Student: The target is the iron-sulfur cluster assembly protein CyaY, from Pseudomonadota.

Target sequence: MDESEFNQKVDELLTTIEDIIDEIIEEQDLDIDFETAGGILTLQFEDSSRIIINRQTPLRQIWVATRSGGFHFAFHPENNQWREEKTGAELFAELSRHCSASAGNDVVLEV

Starting nanobody, numbered sequentially along the chain: QVQLVESGGGLVQPGRSLRLSCAASGYTFSRKTMAWYRQAPGKQRELVASITRYGRTNYADSVKGRFTISRDNGKNTVYLQMNSLKPEDTAVYYCNVYLSEYWGQGTQVTVSS

Folding the sequences together gives this model.
């Protein structure tokens, strides 16, 4: 995947995450703030913890920083999914787990 | 098993309209983001439009204002209304459960004089 295609896929992904989070906040009356600035999506939770989603363009990877660590995801065309490099875990399942831990509630980012 | 079946493609003149349908089965349709992709000869498959389970839509810049994605959860169907068609819209259009391996077989849209 060339750089232009990677950046397009990441832009699409971040927009989708924002849309889902915004709807979940409204639907469940959650106290989560989010902002995309400079291509970086930051989620901030009531306990002041953050989840930061940033691209690492030279590696064609997404870096997700949480209070429990940093996780790298690559796009897998065969599955049409973003998957963690070390475990193969699917991106939205992992985001759901980390958001739930930080929010103290079930947060399901079902895409 | 997940199945996606597109219909509604065809040959049309520039400026005319088509409506594509994608009938879905084998999963909980109402909980998934659905997408239309297209692939022209010699090009990579590209996202055309998507619609979240909450009804939020996103469009490729080349189709904004001309195409409308919609869904009917009661019929497990996603639609693509394509207005003001141009020759550059010529492609095979694919229905996809967004960010999944589940694709339809595609429907040909040809826009030509």
């Amino acid at each position: 995947m060339d750089e232009s295609e990677f950046n397009q896929k990441v832009d699409e992904l971040l927009t989708t995450i924002e849309d889902i989070i915004d709807e979940i906040i409204e639907e469940q009356d959650l106290d989560i703030d989010f902002e995309t600035a400079g291509g970086i999506l930051t989620l901030q939770f009531e306990d002041s913890s953050r989840i930061i989603i940033n691209r690492q363009t030279p590696l064609r990877q997404i870096w997700v920083a949480t209070r429990s660590g940093g996780f790298h995801f690559a796009f897998h065309p065969e599955n049409n999914q973003w998957r963690e490099e070390k475990t193969g875990a699917e991106l939205f399942a992992e985001l759901s787990r980390h958001c739930s831990a930080s929010a103290g509630n079930d947060v399901v980012l079902e895409v | 098993q997940v199945q996606l079946v597109e219909s509604g493609g065809g040959l049309v003149q520039p400026g005319r309209s088509l409506r594509l349908s994608c009938a879905a089965s084998g999963y909980t349709f109402s909980r998934k983001t659905m997408a239309w992709y297209r692939q022209a000869p010699g090009k990579q498959r590209e996202l055309v439009a998507s619609i979240t389970r909450y009804g939020r839509t996103n469009y490729a810049d080349s189709v904004k204002g001309r195409f409308t994605i919609s869904r009917d959860n009661g019929k497990n169907t996603v639609y693509l209304q394509m207005n003001s068609l141009k020759p550059e819209d010529t492609a095979v259009y694919y229905c996809n459960v967004y960010l999944s391996e589940y694709w339809g077989q595609g429907t040909q849209v040809t826009v030509s004089s």

Tutor: The structures and binding outcomes here are all predictions, with no experimental measurements behind them.

Student: I'm deciding whether to order R56->G, in the binder's CDR2. Is it predicted to bind better or worse than the starting design?

Tutor: Worse; predicted binding drops. The edit removes a long, positive side chain, but neither version has a reliable placement on CyaY, so contacts can't explain the result. The starting design remains the parent, the best so far and the one that receives each new edit.

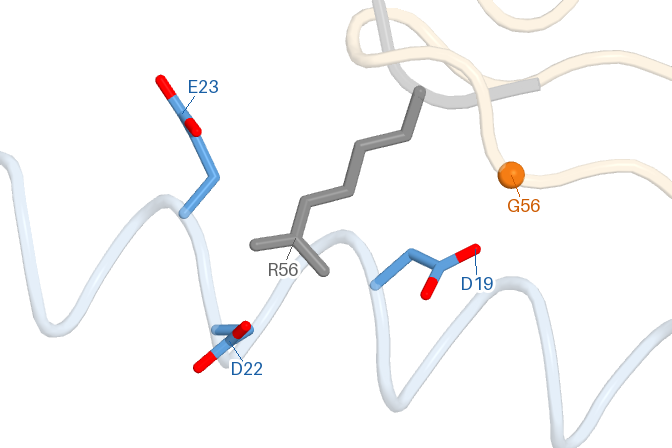
R56->G is shown near target D19, D22 and E23, with the old side chain gray, the new one orange and target residues blue. These views use one predicted model apiece and draw its polar contacts as dashes; some don't hold up in repeat predictions, and the text doesn't count them.

Student: Give me a call on V97->T, in CDR3: keep, cut, or indifferent?

Tutor: Cut; modelled binding worsens. Threonine keeps valine's branched shape and swaps a methyl for a hydroxyl. With both poses uncertain, I can't say why that hurts.

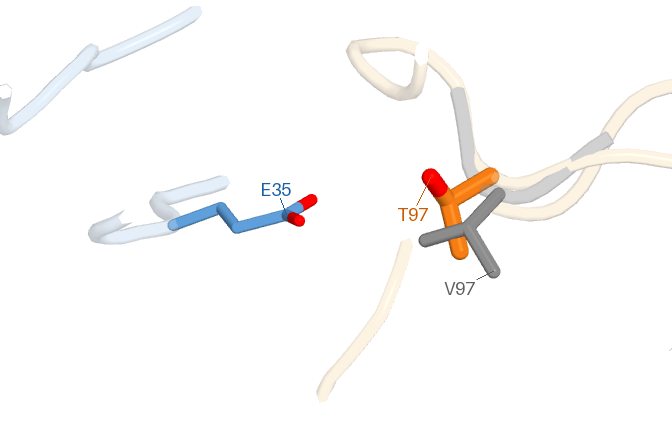
V97->T is shown with target E35.

Student: What is the predicted consequence of S100->Y, also in CDR3?

Tutor: Decline. A large aromatic ring replaces a small polar group, and the nanobody still finds no convincing position on the target. The parent stays.

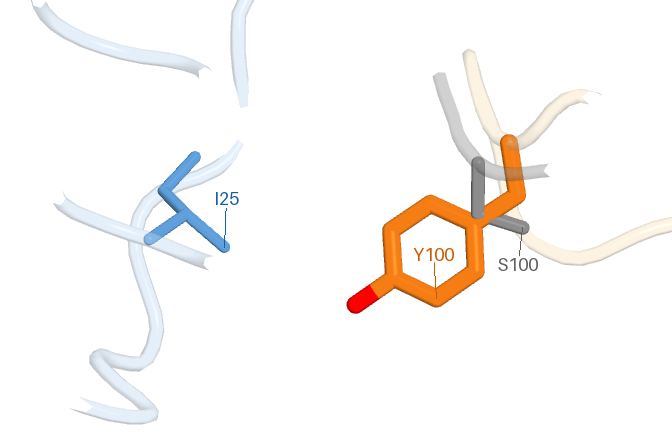
S100->Y is shown with target I25.

Student: Should I expect better or worse binding from Y54->R/N58->F, both in CDR2?

Tutor: Better; predicted binding improves, and a credible pose appears. Binder R54 forms a salt bridge with target D22 and lies against D19 and E23, while binder F58 rests on target E12. A positive charge plausibly suits this acidic helix, and a ring can cover the carbon stretch of a glutamate. This round can't divide the credit, and both edits enter the new parent.

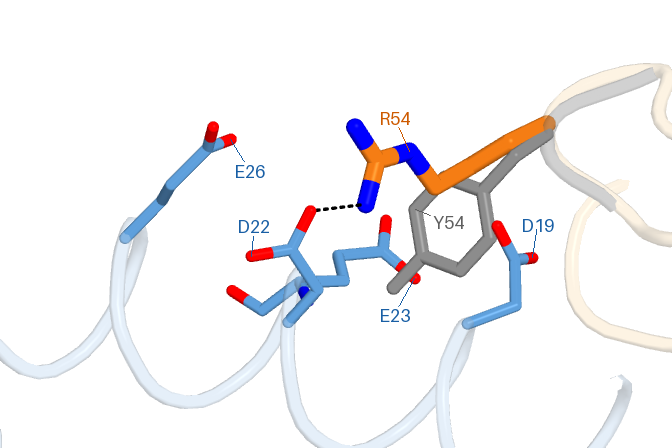
Y54->R is shown with target D19, D22, E23 and E26.

Student: Keep, cut, or indifferent on Y98->F/E101->K, in CDR3?

Tutor: Cut; computed binding worsens sharply. In the parent, Y98 sits against target E12, T16 and V111, and binder E101 touches and hydrogen-bonds to target N79. Removing the tyrosine's hydroxyl while reversing the charge at 101 leaves no dependable pose. Either edit, or both, could be responsible.

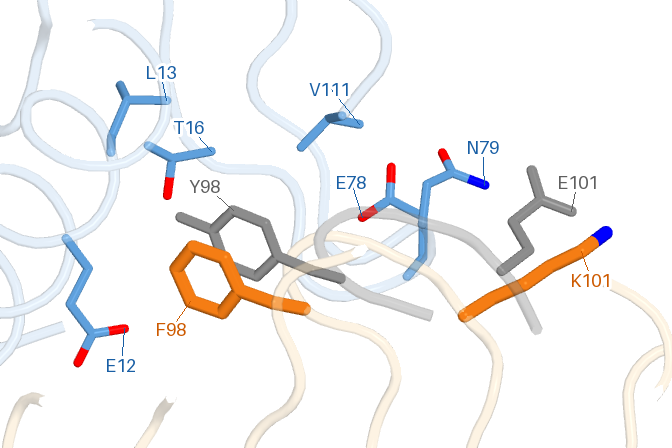
Y98->F/E101->K is shown with target E12, L13, T16, E78, N79 and V111.

Student: A verdict on the predicted effect of F58->M, in CDR2?

Tutor: Decline. The parent's ring lies against target E12, whereas the methionine variant can't be placed reliably. Both side chains are hydrophobic, so I infer that the flat, rigid shape matters too. F58 stays.

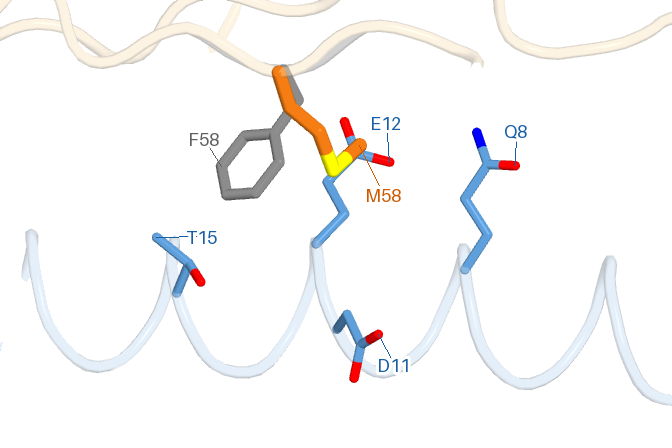
F58->M is shown with target Q8, D11, E12 and T15.

Student: If I order S100->G, in CDR3, should it bind better or worse than the parent?

Tutor: Much worse; predicted binding drops steeply and the pose becomes uncertain. Binder S100 hydrogen-bonds to target N80 through its own backbone, which glycine could also do, so the contact alone doesn't explain this. Glycine may make the loop too flexible to hold that backbone in place.

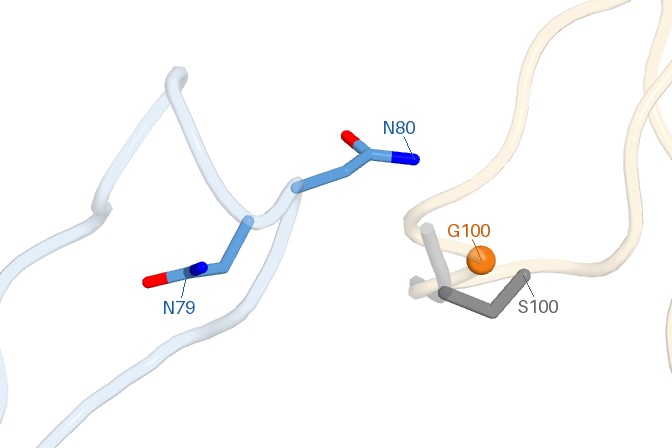
S100->G is shown with target N79 and N80.

Student: What's your call on Y98->D, in the same loop?

Tutor: Cut; modelled binding is far worse, with no settled pose. Aspartate is probably too short to replace the ring's packing against target E12, T16 and V111, and it brings a negative charge toward an already acidic surface.

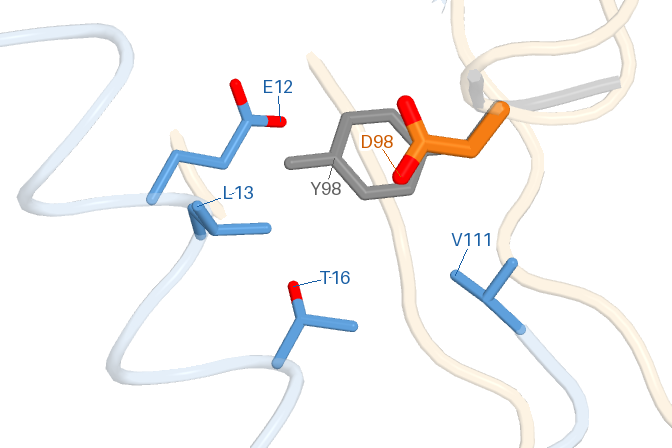
Y98->D is shown with target E12, L13, T16 and V111.

Student: Sum up the prediction for R53->Y, in CDR2.

Tutor: A large decline. Binder R53 lies along target E23, makes a salt bridge with it, and hydrogen-bonds to the backbone of target E110. With tyrosine, no clear binding arrangement emerges. The charge is gone, but the trouble could instead be a stiff, broad ring where arginine can bend to fit.

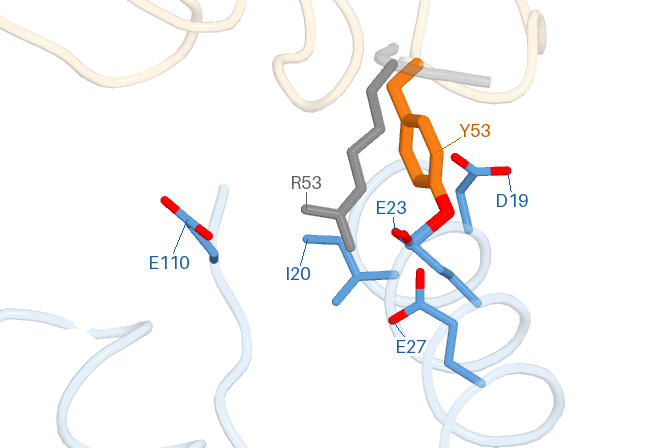
R53->Y is shown with target D19, I20, E23, E27 and E110.

Student: Is E101->N, in CDR3, expected to bind better or worse?

Tutor: Better; predicted binding improves, and this becomes the parent. Asparagine still rests against target N79, but its hydrogen bond now goes to the backbone of target E78. A neutral amide can donate to a backbone carbonyl, as a carboxylate cannot, and shedding a negative charge may ease repulsion.

Other contacts shift too. Binder K32 now touches target V111, binder R53 reaches target I20, and binder R56 hydrogen-bonds to the backbone of target T15. Binder T52 and R54 lose their packing against target D19 and E23, respectively.

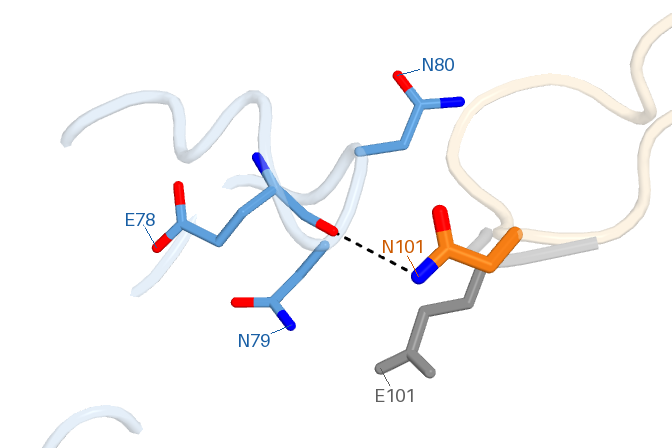
E101->N is shown with target E78, N79 and N80.

Student: Y98->Q, in CDR3: keep, cut, or indifferent?

Tutor: Cut; computed binding falls heavily. In this parent, Y98 hydrogen-bonds to the backbone of target L13 as well as contacting E12, T16 and V111. Glutamine is neutral and can donate hydrogen bonds, yet gives no trustworthy pose, which suggests that a polar tip without the ring isn't enough.

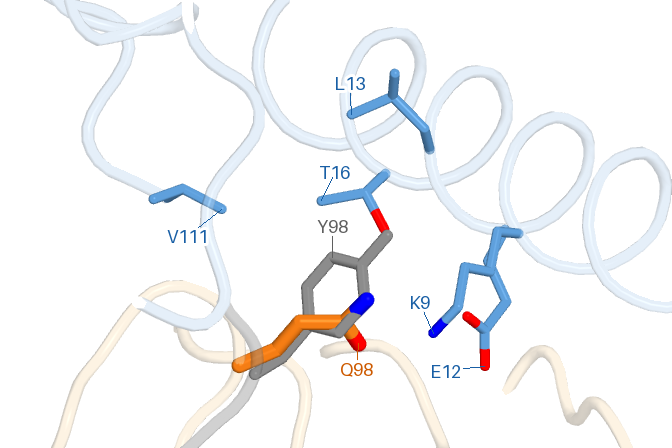
Y98->Q is shown with target K9, E12, L13, T16 and V111.

Student: What is predicted for R54->Y/Y59->G, in CDR2?

Tutor: Decline. Binder Y54 lies against target D19 and E23 but lacks the salt bridge that the parent's R54 now makes with target E26. Binder G59 loses the backbone hydrogen bond to target Q8.

Nearby, binder S50 and T52 gain packing against target E12 and D19, respectively, while binder R53 loses its packing against target I20 and E23, and binder R56 its bond to target T15. This round doesn't separate the two edits, and neither is kept.

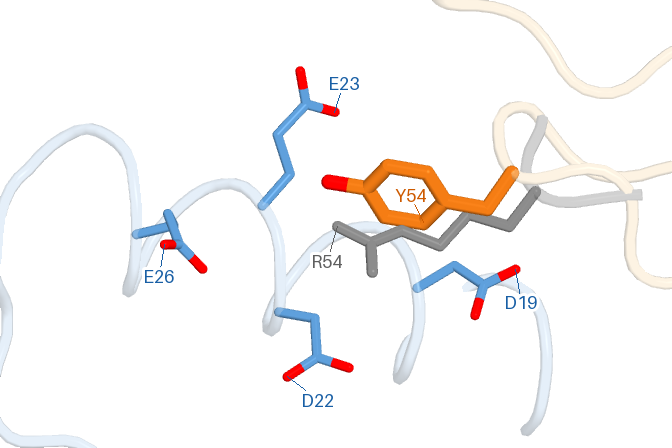
R54->Y is shown with target D19, D22, E23 and E26.

Student: I'm considering R53->S, also in CDR2. Better or worse than the parent?

Tutor: Better; modelled binding improves, and serine is carried forward. The arginine touches target D19, I20 and E23, with its salt bridge to E23 and its bond to the E110 backbone. Serine simply hydrogen-bonds to E23, so the contacts don't account for the gain. Perhaps a short polar group fits without the cost of immobilizing a long chain. It also makes bulk a likelier reason than lost charge for tyrosine's result here.

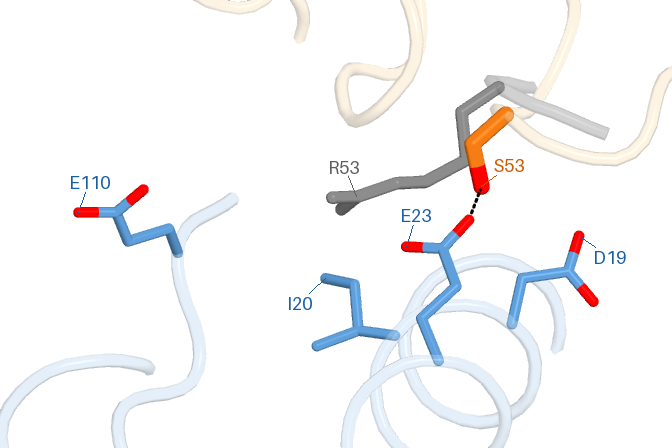
R53->S is shown with target D19, I20, E23 and E110.

Student: Give me a call on F58->R, in the same loop.

Tutor: Cut; predicted binding worsens greatly, and the placement is no longer reliable. The parent's F58 spreads across target D11, E12 and T15. Those acidic residues might seem to invite arginine, but together with methionine's result, this suggests the patch favors a flat ring over a flexible chain, even a positive one.

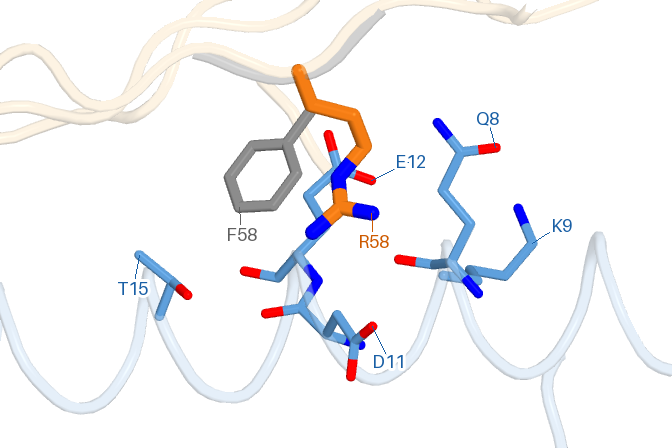
F58->R is shown with target Q8, K9, D11, E12 and T15.

Student: A verdict on the predicted effect of Y59->A, next door?

Tutor: None. Modelled binding is about the same, so the parent keeps Y59. Alanine makes the same backbone hydrogen bond to target Q8, and binder S50 picks up a contact with target E12. The ring seems dispensable, probably because this position meets the target through its main chain.

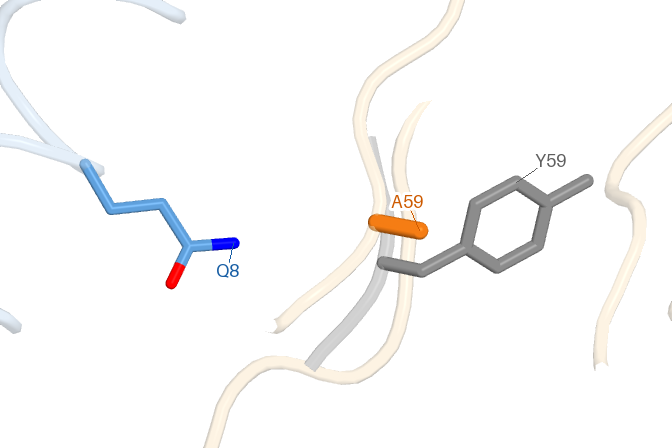
Y59->A is shown with target Q8.

Student: Would Y98->W, in CDR3, be expected to bind better or worse?

Tutor: Far worse; predicted binding plunges, leaving no well-defined pose. Tryptophan is aromatic, but it is larger and its hydrogen-bond donor points elsewhere. It probably can't both fit against target E12, T16 and V111 and reach the L13 backbone as tyrosine does.

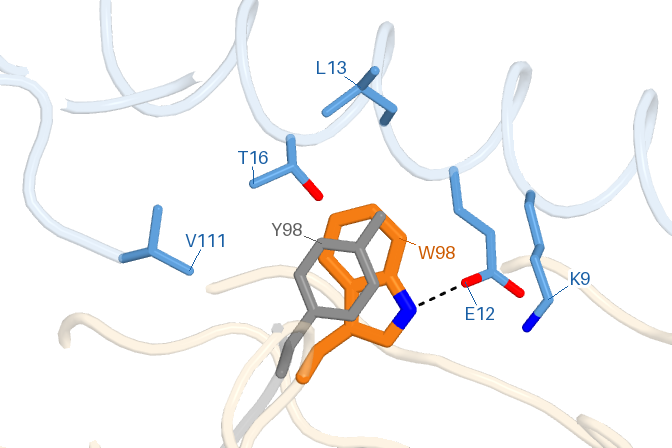
Y98->W is shown with target K9, E12, L13, T16 and V111.

Student: Keep, cut, or indifferent on its neighbor, L99->F?

Tutor: Cut; computed binding is much weaker. Binder L99 nestles against target W82, F92 and V111, a hydrophobic patch, while the variant has no convincing placement. Phenylalanine is just as suited to nonpolar surroundings, so its greater size and flat shape are the likely problem.

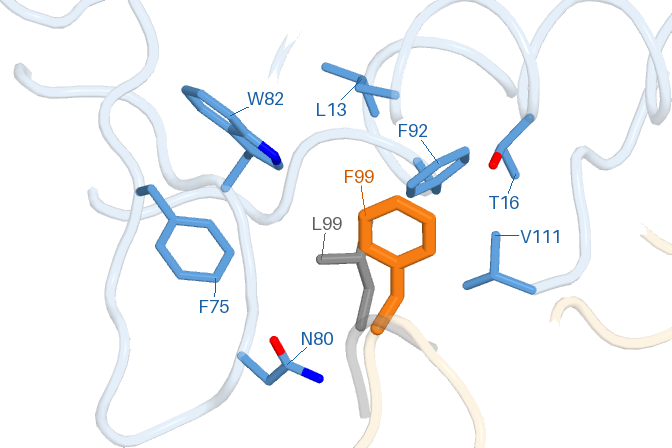
L99->F is shown with target residues including F75, W82, F92 and V111.

Student: Describe the predicted consequence of R54->T, in CDR2.

Tutor: Decline. Threonine hydrogen-bonds to target D19 and touches D19 and E23, but gives up arginine's salt bridge to target E26. Tyrosine lacks that bridge too, which fits the idea that this position benefits from a long, positive side chain. R54 stays.

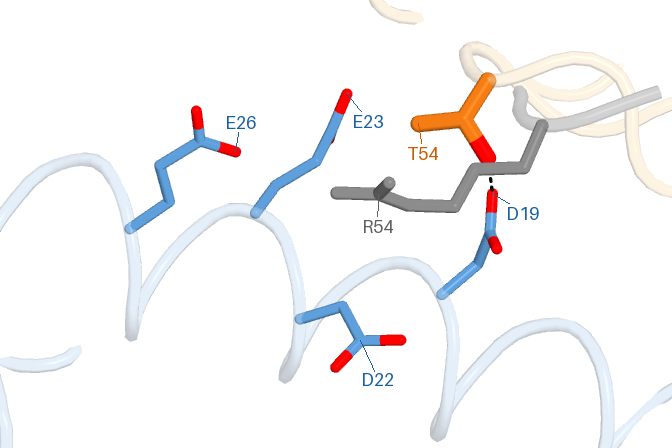
R54->T is shown with target D19, D22, E23 and E26.

Student: Should I expect better or worse from S53->L/Y98->R, spanning CDR2 and CDR3?

Tutor: Much worse; modelled binding drops sharply and no dependable pose remains. Leucine can't make serine's side-chain hydrogen bond to target E23, and arginine replaces the tyrosine that fits against target E12, T16 and V111 and bonds to the L13 backbone. Earlier rounds make the edit at 98 a suspect, but leucine's share is unknown. Neither is kept.

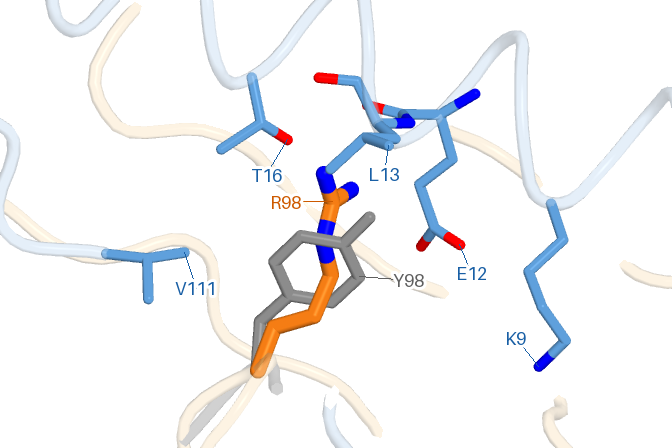
Y98->R is shown with target K9, E12, L13, T16 and V111.

Student: Which design comes out best overall?

Tutor: The one carrying R53->S/Y54->R/N58->F/E101->N. It is predicted to bind far better than the start, with moderate confidence in its modelled interface.

Final sequence: QVQLVESGGGLVQPGRSLRLSCAASGYTFSRKTMAWYRQAPGKQRELVASITSRGRTFYADSVKGRFTISRDNGKNTVYLQMNSLKPEDTAVYYCNVYLSNYWGQGTQVTVSS

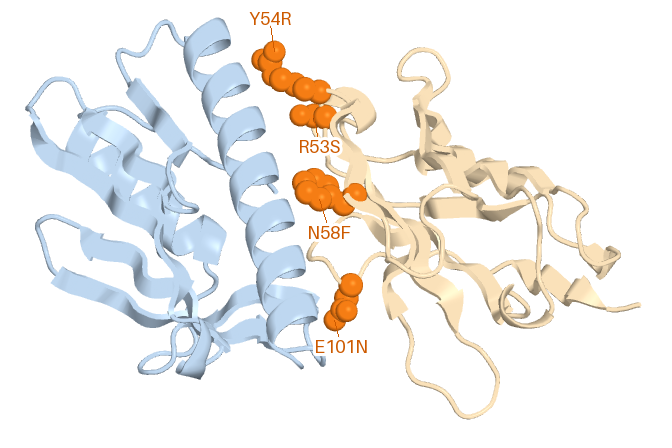
The whole final complex is shown with the target pale blue, the binder pale orange and the side chains that differ from the start as orange spheres.

Student: So what does this target want from a binder?

Tutor: Along its acidic helix, the predictions favor well-placed positive charges among small hydrogen-bonding groups. Binder R54 pairs with target E26, binder R56 with target E18 and D19, and binder R31 with target E27. Binder S50, T52 and S53 hydrogen-bond to target E12, D19 and E23, respectively, though no edit probes 31, 50 or 52. At 53, serine is preferred to arginine or tyrosine.

For packing, they favor particular shapes: phenylalanine at binder 58 over target D11, E12 and T15, tyrosine at 98 beside target E12, T16 and V111, and leucine at 99 against target W82, F92 and V111. Beside target E78 to N80, they favor serine at binder 100 and neutral asparagine at 101. Binder 59 tolerates alanine, with its backbone bond intact.

They argue against replacing binder Y98, putting bulky rings at 53 or 99, using glycine at 100, or giving up arginine at 54. Nor do they favor positive charge everywhere the target is acidic: at 58, the ring does much better.